# Substitution by substitution: a nanobody against a Moraxella ANR regulator

The target was an ANR family transcriptional regulator from Moraxella, possibly a single domain of it. The site comprised its N-terminal tail, two helical stretches and the loop between them.

Target sequence: MNNITTLLELEQARQELLHAELPADIKASQAEKLGDYRTAKRLWETVAKSAEKDSLTQKYAQIRHNFCQSAVMHNYKRPELKNLEANHVKA

Starting nanobody: EVQLVESGGGVVQPGGSLRLSCVASRITVSTRPMAWYRQTPGNQRDWLATIYSAGATMYADSVKGRFTVSRDNAKNTVYLQMNSLRPEDTALYYCRDNKSSYWGQGTLVTVSS

Predicted complex (target, then binder):
């Protein structure tokens, strides 16, 4: 079971994932698992733009981009992260 | 140069448990994300679990609830506790430093009935 108990831990994990030595599509997939759908959307857009036109890679990246865009638009929260992200800290 | 040495693999019956260890040198495991992967012949390495520097953990759906990643910072060691093992868990298991892209040599786990 994922064990992320504070918002600070979650944000540190998201930053460490972003800076990891991983391909963009792998980062995008794991960003989705950390509930960072805005970052995941951007990474899937990058994968889709760099992929060969009409390739399976481009099609998959577009599907995941569209899902992440919907998640951002609807403020979707993963159930396991809901308590941490319910505190909407605004500047 | 980073060195990661996995150990703890072996042969176990279905339903059994094993604990894998990954001892690191030239890096500190608590300052970067450390991950476990596994590989079967003819396939790409599959991500299993990550432990982040602050202690957060994340798991692949296929192992969630059965596997637990942890670490002992004093020993500079990352662990993978594997419970309720199944024949499909048979694989070569790797530790990885996600900051520097270094892999260990792997430790073999065989789950056979």
């Amino acid at each position: 079971m994922n064990n992320i108990t504070t918002l600070l831990e979650l944000e540190q994990a998201r930053q460490e994932l972003l800076h990891a030595e991983l391909p963009a599509d792998i980062k995008a997939s794991q960003a989705e698992k950390l509930g960072d759908y805005r970052t995941a959307k951007r990474l899937w857009e990058t994968v889709a733009k760099s992929a060969e036109k009409d390739s399976l890679t481009q099609k998959y990246a577009q599907i995941r981009h569209n899902f992440c865009q919907s998640a951002v638009m609807h403020n979707y929260k993963r159930p396991e992260l809901k308590n941490l992200e319910a505190n909407h800290v605004k500047a | 140069e980073v060195q990661l040495v996995e150990s703890g693999g072996g042969v176990v019956q279905p339903g059994g448990s094993l604990r894998l260890s990954c001892v690191a040198s030239r890096i500190t495991v608590s300052t970067r994300p450390m991950a476990w992967y596994r590989q079967t012949p003819g396939n790409q390495r599959d991500w299993l679990a990550t432990i982040y520097s602050a202690g957060a953990t994340m798991y692949a759906d296929s192992v969630k609830g059965r596997f637990t990643v942890s670490r002992d910072n004093a020993k500079n060691t990352v662990y993978l506790q594997m419970n309720s093992l199944r024949p499909e868990d048979t694989a070569l298991y790797y530790c990885r430093d996600n900051k520097s892209s270094y892999w260990g040599q792997g430790t073999l786990v065989t789950v056979s009935s």

All structures and outcomes here were computed, and none was verified by experiment. Residues are numbered sequentially along each chain, not by an antibody scheme.

At the start, the nanobody's CDR2 lay against the target's tail and the helix carrying Glu16, which CDR1 also touched. CDR3 met the target loop at Glu21, and framework residues reached target Gln30 and Lys33. Each design was built on, and compared with, the best nanobody so far, called the working design.

## 1. N98S

Asn98 in CDR3 formed a backbone-to-backbone hydrogen bond with target Glu21. Introducing N98S was predicted to lower binding sharply. The variant could not be placed reliably on the target and was dropped. Serine offers the same backbone groups, so the original contact did not explain the loss.

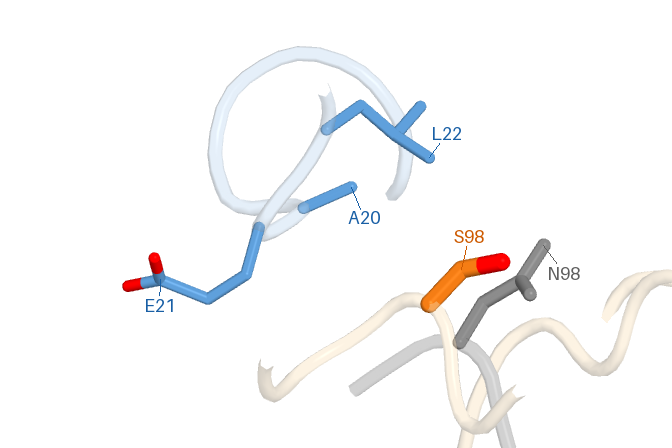
N98S beside target Ala20, Glu21 and Leu22, with the old side chain in gray, the new one in orange and target residues in blue. Throughout, dashed lines are the polar contacts of just the one model drawn; a bond that most other predictions lack is treated as absent in the text.

## 2. A56V and Y59G

In CDR2, Ala56 rested on target Ile4, while Tyr59 lay against target Met1 and Asn2, its backbone hydrogen-bonded to Asn2. When introduced together, A56V and Y59G impaired predicted binding and were not kept.

Val56 met target Glu9, Leu10 and Ala13 instead, and Gly59 only grazed target Lys33. Despite some gains elsewhere, binder Thr57 lost its hydrogen bonds to target Asn3. Releasing the tail may have caused the loss, though neither substitution could be blamed alone.

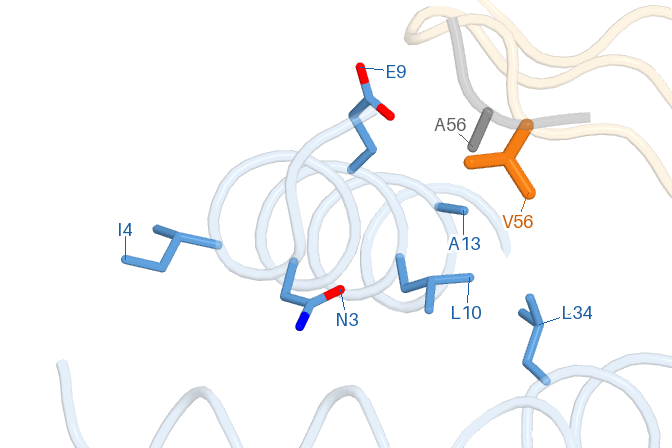
A56V with target Ile4, Glu9, Leu10 and Ala13.

## 3. S53L

Ser53 in CDR2 hydrogen-bonded to target Glu16 through both backbone and side chain. Against the working design, the predicted outcome for S53L was a large loss. No dependable complex emerged, and serine stayed. Leucine lacks the hydroxyl and probably put greasy bulk beside a carboxylate that favored hydrogen-bond donors.

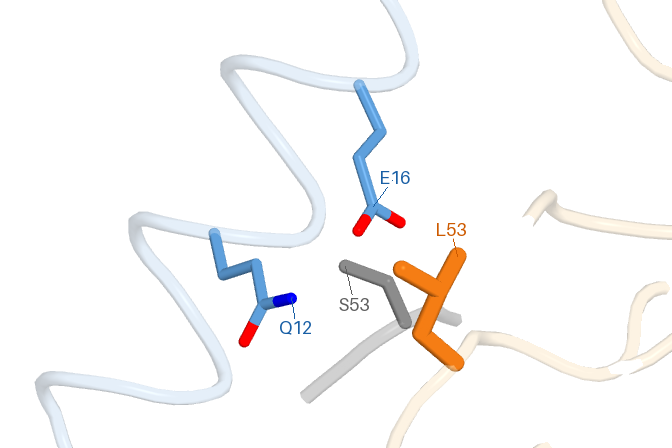
S53L with target Gln12 and Glu16.

## 4. P33T and S53R

Pro33 in CDR1 pressed against target Glu16, the residue held by binder Ser53. P33T with S53R was a large loss for computed binding, leaving no credible docked arrangement, and both were discarded. Arginine can pair with glutamate but may have been too long here. Removing proline's rigidity could equally have mattered.

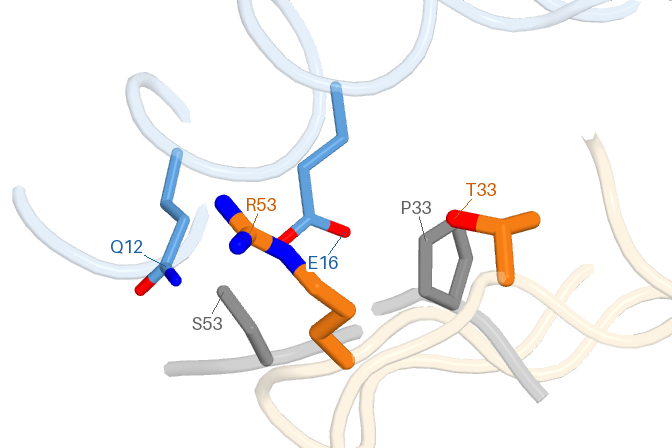
S53R and P33T near target Gln12 and Glu16.

## 5. Y52V

Tyr52 in CDR2 lay across Ala13 and Glu16 on the target helix. The modelled outcome of Y52V for engagement of the target was a steep decline, with the nanobody's placement left uncertain. Short, branched valine presumably could not cover the surface that the aromatic ring spanned. Tyrosine was retained.

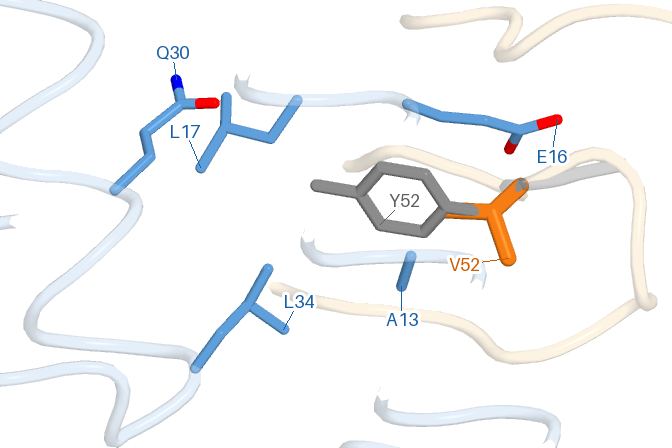
Y52V laid onto the earlier design's pose, with target Ala13, Glu16, Leu17, Gln30 and Leu34.

## 6. P33V and Y59E

Binder Pro33 touched target Glu16, and binder Tyr59 touched target Met1 and Asn2. The variant carrying P33V and Y59E was expected to bind far less strongly. It yielded no trustworthy complex and was set aside. A looser CDR1 or the missing aromatic ring by the tail could have been responsible, but the pairing left this unresolved.

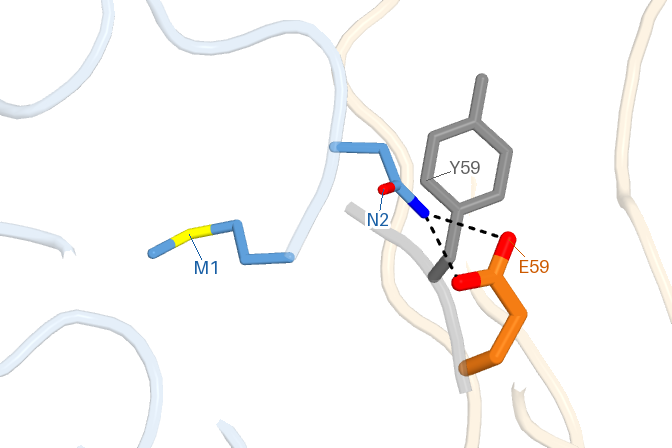
Y59E beside target Met1 and Asn2.

## 7. R32K

Arg32 in CDR1 only brushed target Glu16. Introducing R32K lowered predicted binding, so arginine stayed.

Lys32 kept the positive charge but made no lasting target contact. Elsewhere, target Gln30 gained a hydrogen bond from binder Tyr52 and lost contact with binder Met58. These mixed shifts offered no clear explanation.

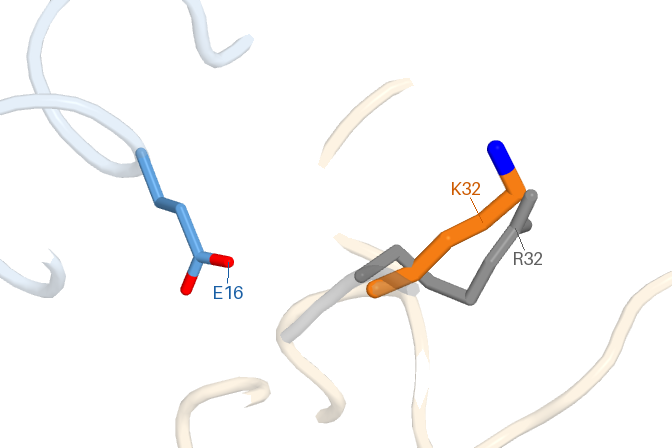
R32K near target Glu16.

## 8. T57F and K99H

Thr57 in CDR2 hydrogen-bonded to the backbone of target Asn3 through its own backbone and its hydroxyl. Lys99 in CDR3 skimmed target Glu21. When introduced into this binder, T57F and K99H impaired modelled binding, and neither was kept.

Phe57 preserved the backbone bond and leaned on target Asn2 and Asn3, but had no hydroxyl to offer. His99 made only glancing contacts around the target loop. The lost polar bond or the lost charge might have contributed, but their effects were not separated.

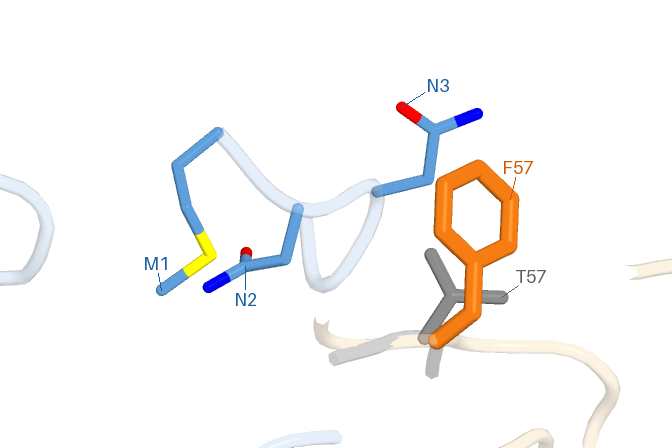
T57F with target Met1, Asn2 and Asn3.

## 9. S101T

Ser101 in CDR3 made marginal contact with target Glu21. With the working design as the point of comparison, the computed outcome for S101T was a wash. Thr101 sat more fully against that glutamate, but the extra contact apparently counted for little, and the substitution was not adopted.

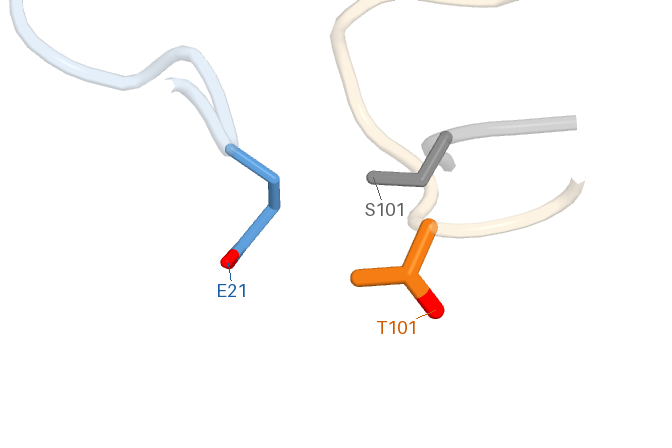
S101T beside target Glu21.

## 10. S101G

This substitution removed the side chain of binder Ser101, at the fringe of target Glu21. S101G was a predicted gain for binding and entered the working design.

Gly101 still scarcely touched the glutamate, while binder Ala54 gained contact with target Glu9. Glycine's backbone freedom may have let the nanobody settle differently, since the local contacts did not account for the gain.

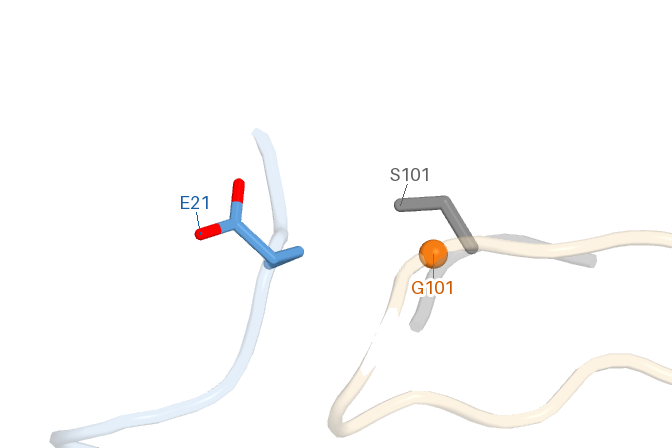
S101G beside target Glu21.

## 11. M58F and N98S

Met58 in CDR2 nestled against target Gln30, Lys33 and Leu34, and binder Asn98 paired backbones with target Glu21. The predicted outcome of M58F with N98S for engagement of the target was an improvement, and both were carried forward.

Phe58 kept methionine's partners and added target Met1, while Ser98 preserved the backbone bond. Binder Tyr52 gained contact with target Leu17 and a hydrogen bond to target Gln30, and framework Trp47 shifted from target Gln30 and Lys33 to Ile26. A rigid phenyl ring plausibly suited the nonpolar parts of its neighbors, though M58F was never tested alone. N98S had fared very badly in the starting design, so its effect evidently depended on the surrounding sequence.

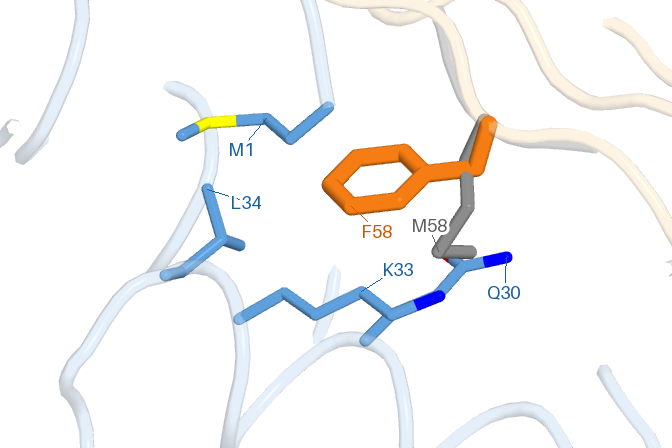
M58F, with the old binder laid onto the new pose, among target Met1, Gln30, Lys33 and Leu34.

## 12. T57E

In the working design, the backbone of binder Thr57 now paired with that of target Asn2. The T57E variant was expected to bind about as strongly. Glu57 gave up that pairing and hydrogen-bonded to target Asn3, perhaps an even trade along an adaptable tail. Threonine remained.

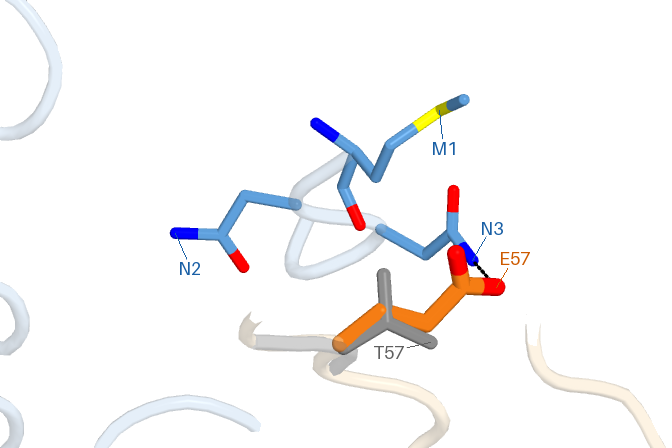
T57E with target Met1, Asn2 and Asn3.

## 13. A56I

Ala56 in CDR2 touched target Ile4. Introducing A56I raised predicted binding, and the substitution joined the working design.

Ile56 contacted both target Ile4 and Met1. The backbone of binder Gly55 switched its hydrogen bond from target Asn3 to Asn2, and that of binder Thr57 gained a bond to the same Asn2. The larger hydrophobic side chain probably helped secure the tail. The similar valine in design 2 had come with Y59G and in a different background, so that loss did not rule out bulk here.

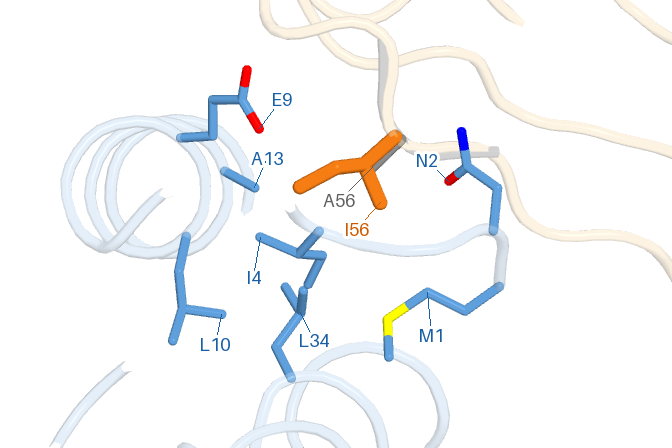
A56I with target residues including Met1, Asn2, Ile4 and Glu9.

## 14. F58W

Binder Phe58 sat among target Met1, Gln30, Lys33 and Leu34. When introduced into this binder, F58W severely impaired computed binding and was rejected.

Trp58 touched the same residues, but binder Tyr37, Tyr52 and Ala54 parted from target Pro23, Ala13 and Glu9, respectively. The bigger indole may have wedged the partners apart, preserving local contacts at the expense of distant ones.

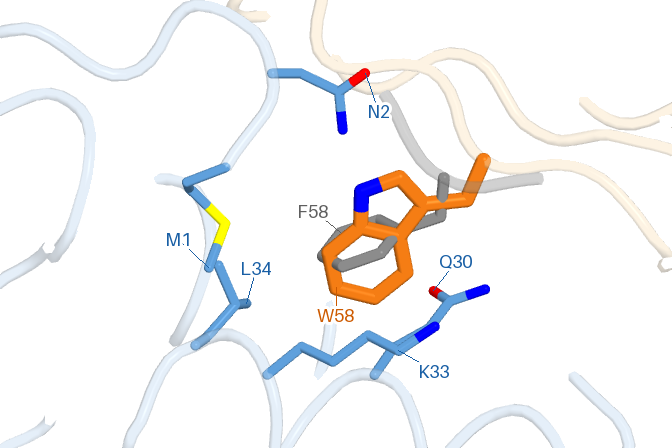
F58W among target Met1, Asn2, Gln30, Lys33 and Leu34.

## 15. S98G

Ser98 in CDR3 shared a backbone hydrogen bond with target Glu21. Relative to the working design, the predicted outcome for S98G was essentially a draw, and serine stayed.

Gly98 kept the bond. Binder Arg96 gained a salt bridge with target Glu21, while framework Tyr37 lost target Pro23. In this background, the side chain at position 98 seemed dispensable.

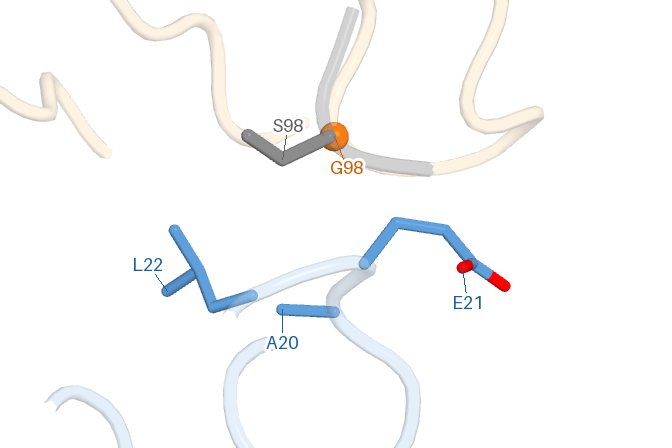
S98G beside target Ala20, Glu21 and Leu22.

## 16. G55L

Gly55 in CDR2 hydrogen-bonded through its backbone to target Asn2. G55L was a loss for modelled binding and was not kept.

Leu55 leaned on target Met1 instead, and the neighboring contacts rearranged. Notably, binder Ser53 exchanged its hydrogen bonds with target Glu16 for a bond to Glu9. Glycine probably allowed a loop position that kept the serine on its original partner.

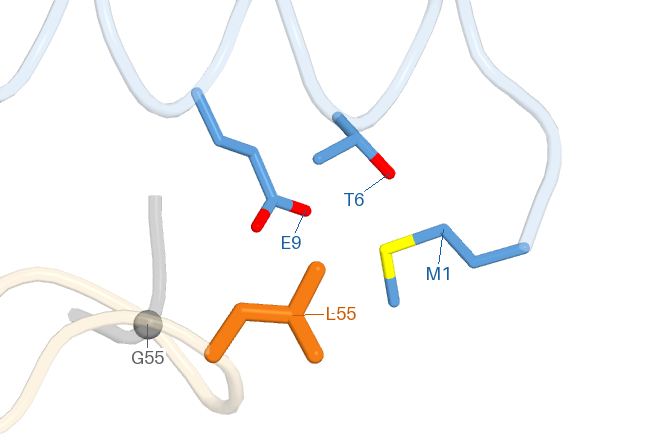
G55L, with the old binder laid onto the new pose, near target Met1, Thr6 and Glu9.

## The final design and what the target favored

The best design was design 13, which carried A56I, M58F, N98S and S101G. It was predicted to bind far better than the starting nanobody, and its interface was modelled with confidence.

Final nanobody: EVQLVESGGGVVQPGGSLRLSCVASRITVSTRPMAWYRQTPGNQRDWLATIYSAGITFYADSVKGRFTVSRDNAKNTVYLQMNSLRPEDTALYYCRDSKSGYWGQGTLVTVSS

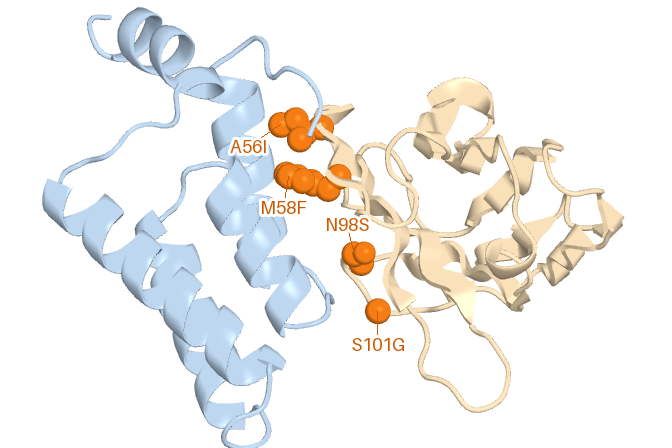
The whole final complex, with the target in pale blue, the binder in pale orange and side chains that differ from the start as orange spheres.

The predictions favored an interface carried mainly by CDR2. Binder position 52 suited tyrosine, whose ring covered target Ala13, Glu16 and Leu17 while it hydrogen-bonded to Gln30. Position 53 suited a small hydrogen-bond donor facing target Glu16, with binder Pro33 alongside, although that proline was never replaced alone. Toward the target's tail, the preferred binder residues were glycine at 55, hydrophobic isoleucine at 56, and phenylalanine at 58, which bridged target Met1 and the helix bearing Leu34. Position 57 accepted either threonine or glutamate.

In CDR3, the models favored holding target Glu21 through Arg96 and the backbone of position 98, where serine and glycine served about equally in the final background. Glycine was preferred at binder position 101.

The predictions argued against bulky residues at binder positions 53 and 55, valine at 52, tryptophan at 58 and lysine at 32. Overall, they favored added hydrophobic contact near the target's tail, provided the grip on its Glu16 helix stayed intact.